Q: The target is a DUF2093 domain-containing protein from Brevundimonas: FRGLLSMTGAFKREAKLVYHSGSFDVVQSGDHVVCAVSGDPISVEALNYWSAELQEAYAKPALMIERLRGMGRL

The starting antibody Fv, with its heavy (HC) and light (LC) chains each numbered sequentially, is: VH: EVQLVESGGGLVQPGGSLRLSCAASGYTFTTSRMNWVRQAPGKGLEWVGWIIPRINLATYAADFKRRFTFSLDTSKSTAYLQMNSLRAEDTAVYYCAKTGDYYGRSTGPLDVWGQGTLVTVSS VL: DIQLTQSPSSLSASVGDRVTITCSASQDISYFLNWYQQKPGKAPKVLIYFADDLESGVPSRFSGSGSGTDFTLTISSLQPEDFATYYCQQALSSPRTFGQGTKVEIK

Predicted starting complex, target first:
């Protein structure tokens, strides 16, 4: 959580991202986002899983499945 | 003023069930995770789990996942803890507590706590 | 699960003393550590969040420090109203976990 983003005032801030298939844009800088399911912070540098449709990040792929099951889409 | 008020505690026999309520007021109920934390007499704090009101999704600490169920009534701004198959070691004061919005919506401290409700599991 | 170990488990100190309580995490939790104070018969209340940020309304004699695995709560000049039990709590990972508590008694 303490890289280049910390030096630019992103330290301890939740980032605001816009998610696309295969990429994301940083709308507001921060050092983490929050997993929509687990509530755990995810370092922006380590973020690998998200839904562009729902505009949500996930710590693990299994948590995305849990999210979809709760919505009745499985 | 943000307030949380627990109710529903009491004396119950081993193997019994009890439902606790947490009535919330003074904030938008769907904006914060609702936590349940318990404290056995003379012991420390133990996180039971939380529920996310916006998506109605619960997370439990492993020891409680099979016996405890969280639910909501959003129209009453109320969270519920259903406890089943109660054991003597479940005797504790049960608190509800909300996660605060501090630099991020889900990583803040438990900023508002209820007064607690005592559950006693005894023959 | 992330374990938090507080030290000491209890202490006695005089009014005016500097009191230091430590919290050690079983793995790196960055700055995601909170401190709570609990007085007998009351619910806990927040003192410090994110390792070193002071909650609004908490006296400035309370401070937090540390990152990673080792964290400290300091009371610079103990007051009679500060005898209580203090808990650390991690917010990096589910399940959220608390330290076992530190009871502070005034001599």
């Amino acid at each position: 959580f303490r890289g280049l983003l910390s030096m630019t005032g992103a330290f301890k801030r939740e980032a605001k991202l816009v998610y696309h298939s295969g990429s994301f844009d940083v709308v507001q800088s921060g050092d983490h986002v929050v997993c929509a399911v687990s509530g755990d912070p995810i370092s922006v540098e380590a973020l690998n899983y998200w839904s562009a449709e729902l505009q949500e990040a996930y710590a693990k792929p299994a948590l995305m499945i849990e999210r979809l099951r709760g919505m009745g889409r499985l | 003023e943000v307030q949380l008020v627990e109710s529903g505690g009491g004396l119950v026999q081993p193997g019994g069930s009890l439902r606790l309520s947490c009535a919330a007021s003074g904030y938008t109920f769907t904006t914060s995770r609702m936590n349940w934390v318990r404290q056995a007499p003379g012991k420390g704090l133990e996180w039971v789990g939380w529920i996310i009101p916006r998506i109605n999704l619960a997370t439990y600490a492993a020891d409680f996942k099979r016996r405890f169920t969280f639910s909501l009534d959003t129209s009453k701004s109320t969270a519920y803890l259903q406890m089943n198959s109660l054991r003597a070691e479940d005797t504790a004061v049960y608190y509800c507590a909300k996660t605060g919005d501090y630099y991020g919506r889900s990583t803040g401290p438990l900023d508002v706590w209820g007064q607690g409700t005592l559950v006693t599991v005894s023959s | 699960d992330i374990q938090l170990t507080q030290s000491p488990s209890s202490l006695s100190a005089s009014v005016g003393d500097r009191v230091t309580i430590t919290c050690s995490a079983s793995q790196d939790i960055s700055y995601f550590l909170n401190w709570y104070q609990q007085k007998p018969g009351k619910a806990p209340k927040v003192l410090i969040y994110f390792a070193d940020d002071l909650e609004s309304g908490v006296p400035s004699r309370f401070s937090g420090s540390g990152s990673g695995t080792d964290f400290t709560l300091t009371i610079s000049s103990l007051q009679p109203e500060d005898f209580a039990t203090y808990y650390c709590q991690q917010a990096l990972s589910s399940p959220r976990t608390f330290g076992q508590g530190t009871k502070v008694e005034i001599k």

A: Every structure and outcome here is a computed prediction, and none is confirmed by experiment.

Q: The first variant puts phenylalanine in place of HC Ile55, asparagine in place of LC Ser93 and lysine in place of LC Ser94. Ile55 rests against target Arg67, Ser93 grazes target Asp40, and Ser94 hydrogen-bonds to target Asp40 and the Ser38 backbone. What happens?

A: Predicted binding is greatly reduced, and no reliable pose emerges. A long lysine may not fit where serine makes close hydrogen bonds, though any of the changes could contribute.

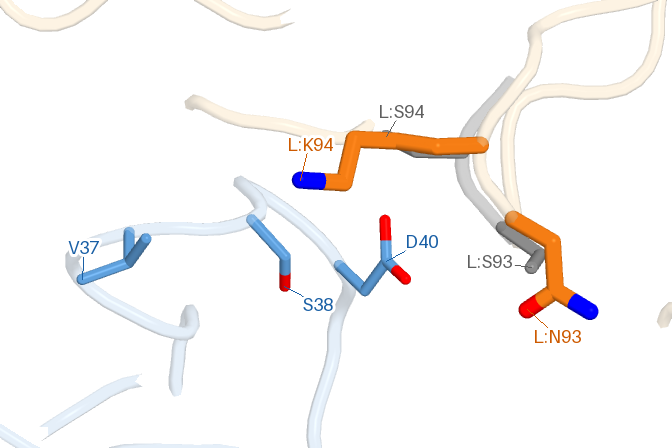
Lysine in place of LC Ser94 and asparagine in place of LC Ser93 are overlaid on the parent's pose near target Val37, Ser38 and Asp40, with old side chains gray, new ones orange and target residues blue. Each close-up shows one of several predicted models, with close polar atoms joined by dashes; some don't hold up in repeat predictions, and the text doesn't count them.

Q: What about tryptophan in place of LC Tyr31, threonine in place of LC Asp53 and valine in place of LC Leu92? Tyr31 lies against target Phe11, Lys12 and Asp31, hydrogen-bonding to the last. Asp53 forms a salt bridge with target Lys12, and Leu92 brushes target Asp40 and Pro41.

A: There is a large reduction in predicted binding. The pose is uncertain, but losing both the tyrosine hydroxyl and a charge partner for target Lys12 is a plausible cause.

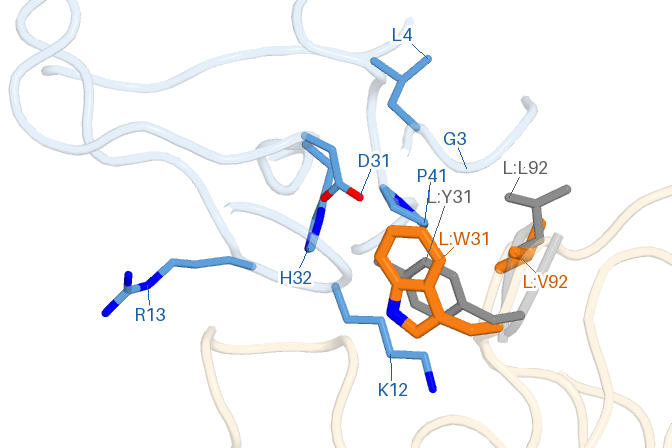
Tryptophan in place of LC Tyr31 and valine in place of LC Leu92, with target Lys12, Asp31, His32 and Pro41.

Q: Take glycine in place of HC Asn56, methionine in place of LC Ser94 and tyrosine in place of LC Arg96. Asn56 has no lasting contact, Ser94 bonds to target Ser38 and Asp40, and Arg96 pairs with target Asp40 and hydrogen-bonds to the Gly39 backbone.

A: Predicted binding is sharply reduced, with no dependable pose. Removing polar partners of target Asp40 may be responsible.

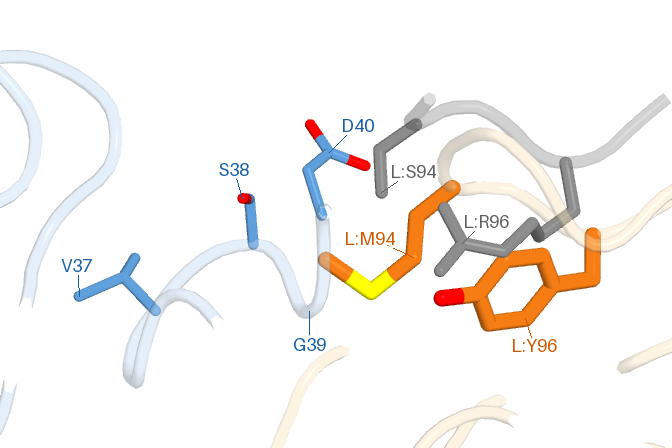
Methionine in place of LC Ser94 and tyrosine in place of LC Arg96, with target Ser38, Gly39 and Asp40.

Q: And isoleucine in place of LC Ala91, which just reaches target Pro41?

A: Predicted binding is greatly improved, and this becomes the parent. Isoleucine still only grazes Pro41, but the heavy chain's contacts shift. HC Arg33 hydrogen-bonds to the target's Cys35 backbone, HC Thr107 meets target Val34, and HC Arg54 nears the similarly charged target Arg67. HC Tyr103 lets go of target Lys12, Arg13 and Glu14. The larger hydrophobic side chain probably acts indirectly, by repositioning neighboring loops.

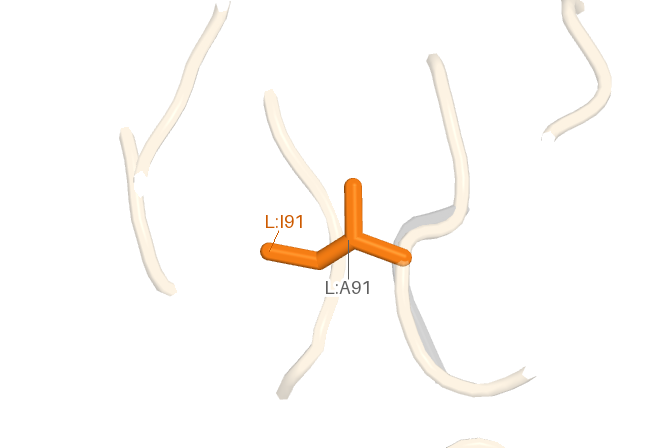
Isoleucine in place of LC Ala91, with no target residue close enough to draw.

Q: What does phenylalanine in place of HC Tyr103 do, given that the tyrosine now has no stable contact?

A: It leaves predicted binding essentially unchanged, so the parent stays. Phenylalanine also finds no partner, and HC Arg33 loses its bond to target Cys35. Neither that bond nor the hydroxyl seems important.

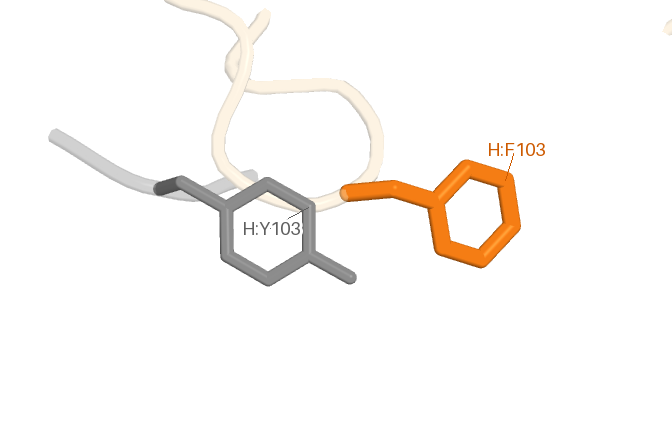
Phenylalanine in place of HC Tyr103, with the parent overlaid on the new pose and no target residue near enough to draw.

Q: Consider asparagine in place of HC Gly104, valine in place of HC Thr107 and glycine in place of LC Leu92. Gly104 has no regular partner, Thr107 sits against target Val34, and Leu92 now rests on target Pro41.

A: Predicted binding is about unchanged, and the changes are not kept. Valine, shaped like threonine, preserves the Val34 contact. Asparagine skims target Glu14, and glycine skims target Asp40 and Pro41. LC Ser94 loses its side-chain bonds to target Ser38 and Asp40, so small gains and losses may cancel.

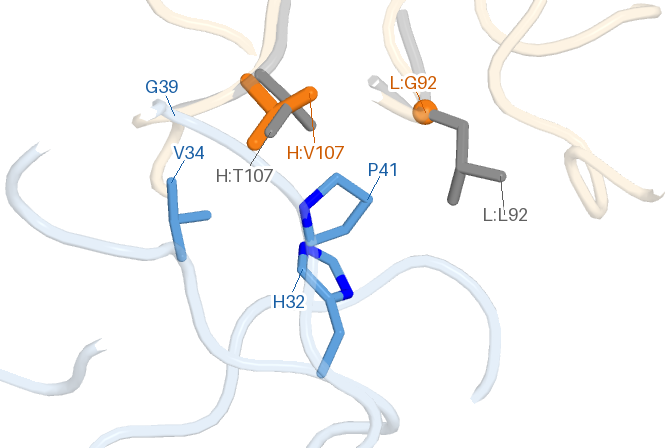
Valine in place of HC Thr107 and glycine in place of LC Leu92, with target His32, Val34, Gly39 and Pro41.

Q: How about aspartate in place of HC Thr59, which lightly touches target Val37?

A: That reduces predicted binding. Aspartate grazes target Ser38, and LC Ser94 loses the same bonds. Since the previous variant tolerates that loss, the cost may come from adding negative charge near the loop carrying target Asp40.

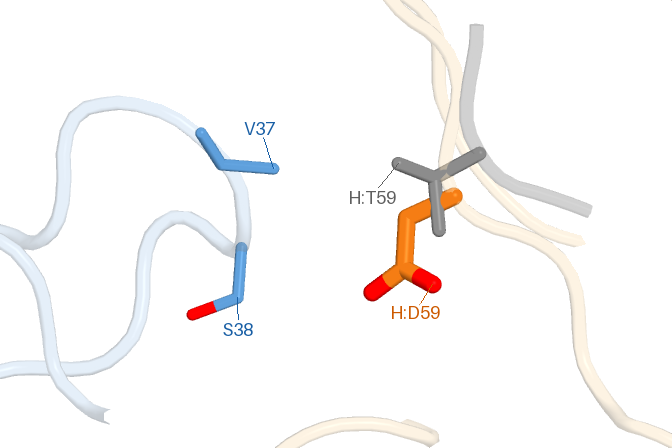
Aspartate in place of HC Thr59, with target Val37 and Ser38.

Q: And lysine in place of LC Arg96, the partner of target Asp40 and the Gly39 backbone?

A: Predicted binding is reduced. Lysine keeps the salt bridge but not the backbone hydrogen bond, which arginine's broader tip can make at the same time. Leaving target Gly39 without that bond is the likely cost.

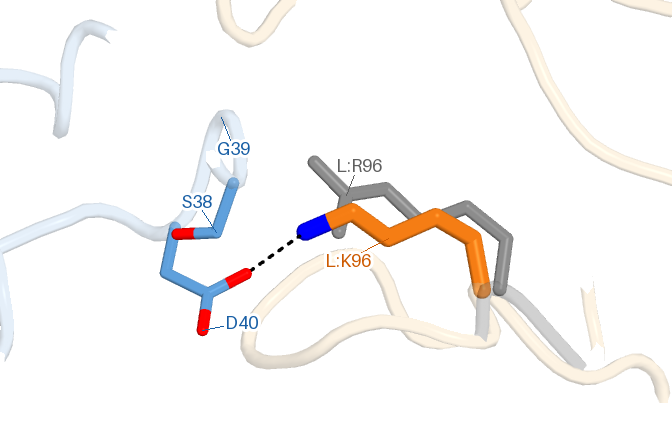
Lysine in place of LC Arg96, with target Ser38, Gly39 and Asp40.

Q: Next come glutamate in place of HC Tyr103, aspartate in place of LC Tyr31 and tyrosine in place of LC Ile91. Tyr103 has no steady partner, and Ile91 grazes target Pro41. Tyr31 covers target Phe11, Lys12 and Asp31, and now hydrogen-bonds to both Asp31 and His32.

A: Predicted binding is strongly reduced. Glutamate lands near target Glu14, aspartate only brushes target Lys12, and the new tyrosine hardly reaches Pro41. LC Ser94 also loses a bond to target Asp40. Charge repulsion and lost aromatic packing probably both matter.

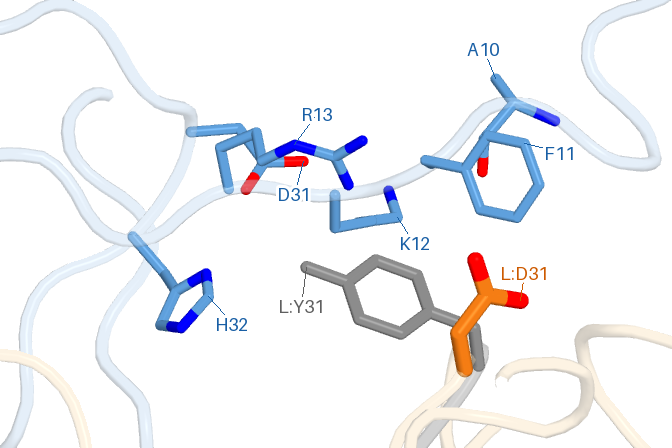
Aspartate in place of LC Tyr31, with target Phe11, Lys12, Asp31 and His32.

Q: What of valine in place of LC Ser93, which skims target Asp40?

A: The result is reduced predicted binding. Valine presses against Asp40, while LC Ser94 loses its side-chain bonds and HC Arg33 releases target Cys35. A branched, nonpolar group may be a poor neighbor for the carboxylate.

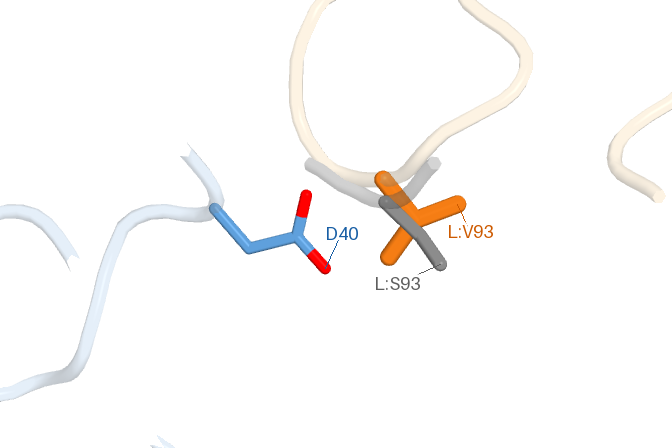
Valine in place of LC Ser93, with target Asp40.

Q: Suppose there is isoleucine in place of HC Met34, serine in place of HC Thr107 and arginine in place of LC Ile91. Met34 has no lasting target contact, Thr107 meets target Val34, and Ile91 brushes target Pro41.

A: Predicted binding is reduced despite new contacts. Serine hydrogen-bonds to target Glu14, HC Arg105 leans on that residue too, and the new arginine bonds to the target's Gly39 backbone. However, LC Tyr31 leaves target Phe11, and LC Ser94 loses a bond to target Asp40. The gains may not make up for isoleucine's apparent support of the loops.

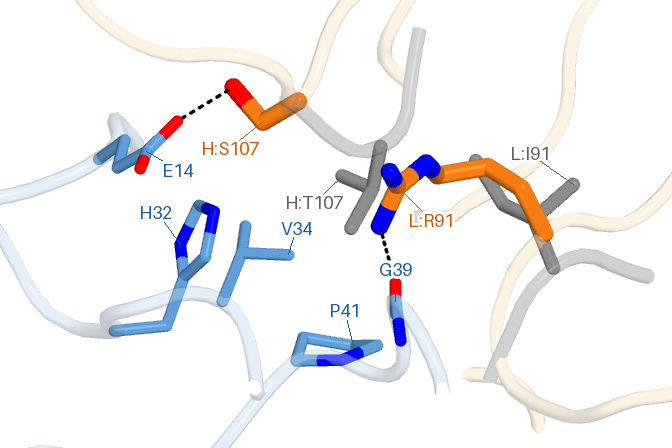
Serine in place of HC Thr107 and arginine in place of LC Ile91, with target Glu14, Val34, Gly39 and Pro41.

Q: What about histidine in place of LC Tyr31, leucine in place of LC Phe50 and glutamine in place of LC Arg96? Tyr31 contacts target Phe11, Lys12, Asp31 and His32. Phe50 holds target Lys12 through packing and a backbone hydrogen bond, and Arg96 engages target Gly39 and Asp40.

A: Together they reduce predicted binding. Leucine preserves phenylalanine's contacts, but histidine keeps only Lys12 and glutamine has no stable partner. HC Arg33 and HC Thr107 also lose target Cys35 and Val34, respectively. Histidine and glutamine look the likelier causes.

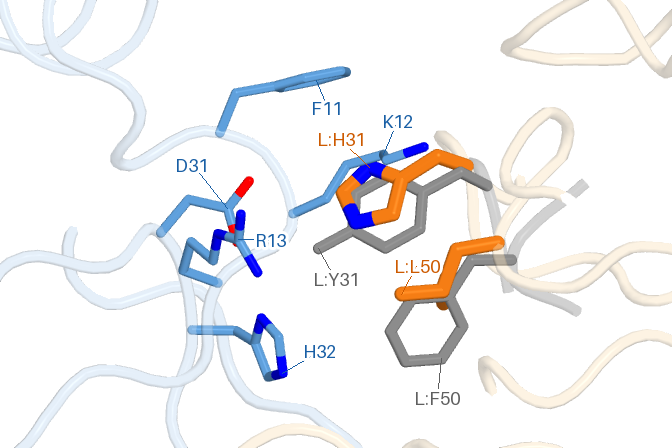
Histidine in place of LC Tyr31 and leucine in place of LC Phe50, with target Phe11, Lys12, Asp31 and His32.

Q: Another variant has glycine in place of HC Ile52, lysine in place of HC Thr107 and aspartate in place of LC Tyr31. Ile52 grazes target Ala36 and Val37, Thr107 meets target Val34, and Tyr31 covers the patch around target Asp31.

A: Predicted binding is greatly reduced, and the pose is too uncertain to read. The aspartate might repel target Asp31, and lysine seems ill suited to hydrophobic Val34.

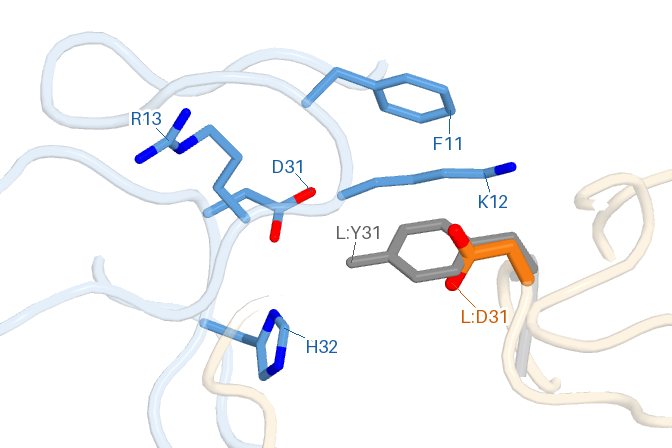
Aspartate in place of LC Tyr31, overlaid on the parent's pose with target Phe11, Lys12, Asp31 and His32.

Q: And proline in place of HC Arg105, proline in place of LC Phe32 and isoleucine in place of LC Leu92? Arg105 brushes target Glu14, Phe32 lies against target His32 and Pro41, and Leu92 also meets Pro41.

A: The reduction in predicted binding is large, with no trustworthy pose. Proline restricts the backbone and may distort both loops, besides removing an aromatic contact.

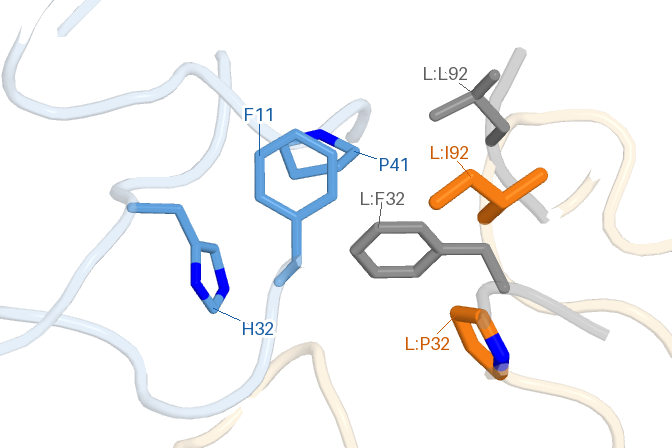
Isoleucine in place of LC Leu92 and proline in place of LC Phe32, with target Phe11, His32 and Pro41.

Q: Take valine in place of HC Leu57, and tyrosine in place of both LC Ser93 and LC Ser94. Leu57 rests on target Val37, Ser93 skims target Asp40, and Ser94 bonds to target Ser38 and Asp40.

A: Again predicted binding is greatly reduced, and the antibody cannot be placed reliably. The bulky rings may crowd the target's Asp40 region, though the shorter valine could contribute.

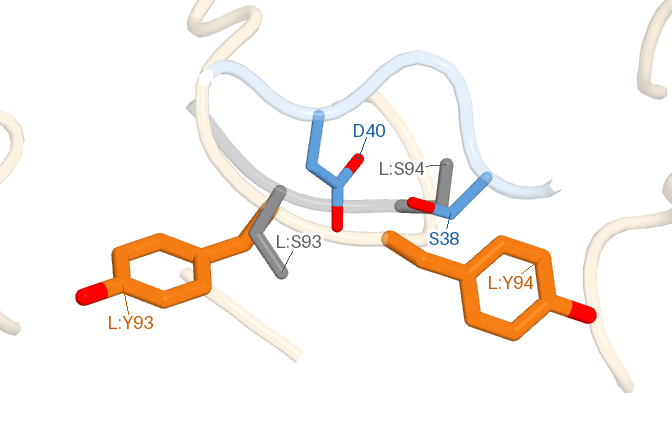
Tyrosine in place of both LC Ser93 and LC Ser94, overlaid on the parent's pose with target Ser38 and Asp40.

Q: What follows from tyrosine in place of LC Phe32, which contacts target His32 and Pro41?

A: Predicted binding is reduced. The ring keeps Pro41 but loses His32, while HC Arg33 and the LC Ser94 side chain lose their hydrogen bonds. There may be little room for the added hydroxyl.

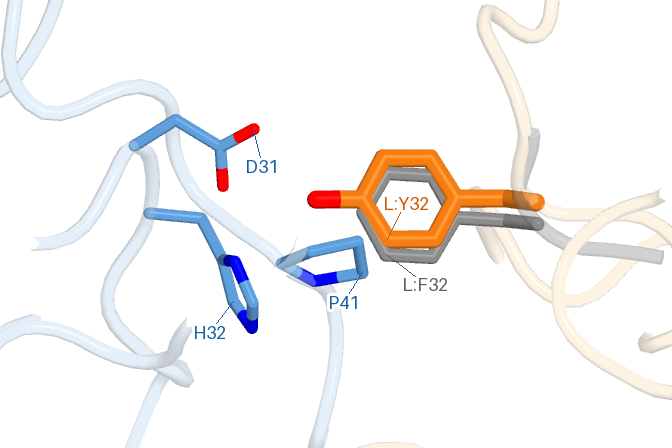
Tyrosine in place of LC Phe32, with target Asp31, His32 and Pro41.

Q: Consider glutamate in place of HC Ile55, valine in place of HC Thr107 and asparagine in place of LC Arg96. Ile55 touches target Arg67, Thr107 meets target Val34, and Arg96 bonds to target Gly39 and Asp40.

A: Predicted binding is improved, making this the parent. Neither glutamate nor asparagine has a stable target contact, and valine lightly touches target His32, Val34, Gly39 and Pro41. HC Arg33 moves from target Cys35 to Gly39, packing there and hydrogen-bonding to its backbone. HC Arg54 no longer sits near target Arg67, and LC Phe32 loses target His32. A new partner for Gly39 and less repulsion may outweigh the lost salt bridge, but no single change can be credited.

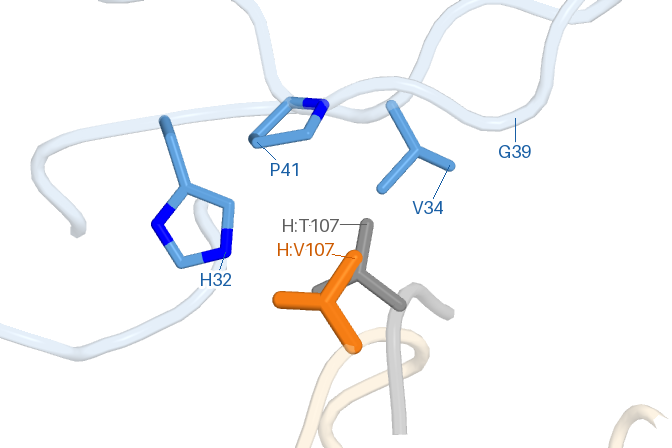
Valine in place of HC Thr107, with target His32, Val34, Gly39 and Pro41.

Q: How about tyrosine in place of LC Ser93, which still grazes target Asp40?

A: It reduces predicted binding. Tyrosine touches Asp40 just as lightly, while HC Val107 and LC Leu92 settle against target Pro41. These contacts do not explain the decline.

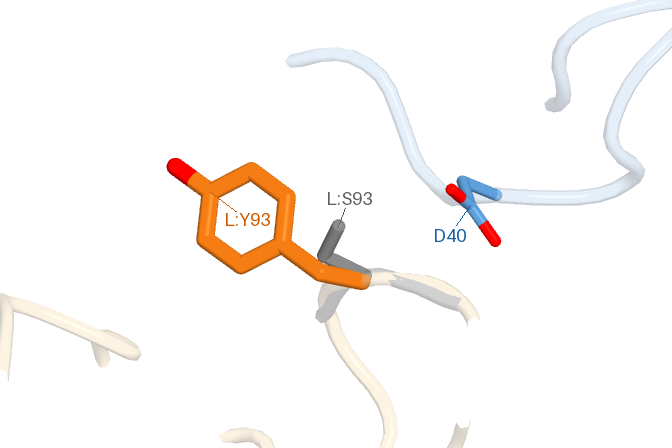
Tyrosine in place of LC Ser93, with target Asp40.

Q: Which design comes out best?

A: The current parent, whose predicted binding is greatly improved over the start, with a confidently modelled interface. It carries isoleucine in place of LC Ala91, glutamate in place of HC Ile55, valine in place of HC Thr107 and asparagine in place of LC Arg96: VH: EVQLVESGGGLVQPGGSLRLSCAASGYTFTTSRMNWVRQAPGKGLEWVGWIIPRENLATYAADFKRRFTFSLDTSKSTAYLQMNSLRAEDTAVYYCAKTGDYYGRSVGPLDVWGQGTLVTVSS VL: DIQLTQSPSSLSASVGDRVTITCSASQDISYFLNWYQQKPGKAPKVLIYFADDLESGVPSRFSGSGSGTDFTLTISSLQPEDFATYYCQQILSSPNTFGQGTKVEIK

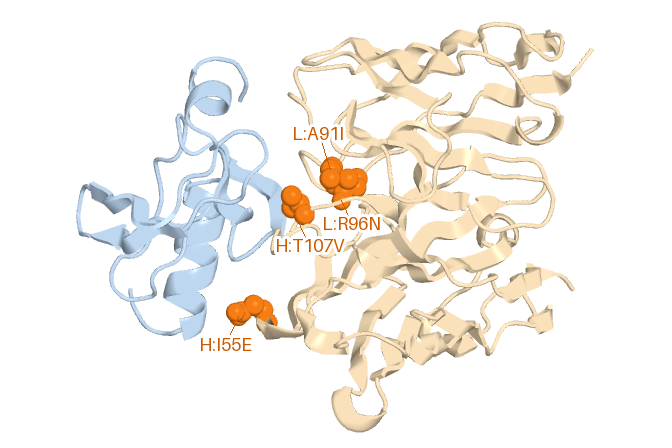
The whole final complex, with the target pale blue, the binder pale orange and side chains that differ from the start as orange spheres.

Q: What does this target want from a binder?

A: The predictions favor surrounding target Lys12 with aromatic LC Tyr31 and Phe50, acidic LC Asp52 and Asp53, and HC Arg105. LC Tyr31 also hydrogen-bonds to target Asp31 and His32. Small hydroxyl side chains serve the target's other acidic contacts, with LC Ser94 at Asp40 and HC Ser106 at Glu14.

They also favor nonpolar packing by LC Phe32 on target Pro41, HC Leu57 on target Val37 and HC Trp50 on target Gly39. That glycine's backbone seems to want an arginine partner, either LC Arg96 or HC Arg33. Isoleucine at LC 91 gives the clearest gain, despite little direct contact.

They disfavor larger residues at LC 93, tyrosine at LC 32 and aspartate at HC 59. Replacing LC Tyr31 or Ser94, or adding prolines to the contact loops, also looks unfavorable, though that evidence comes only from combined changes.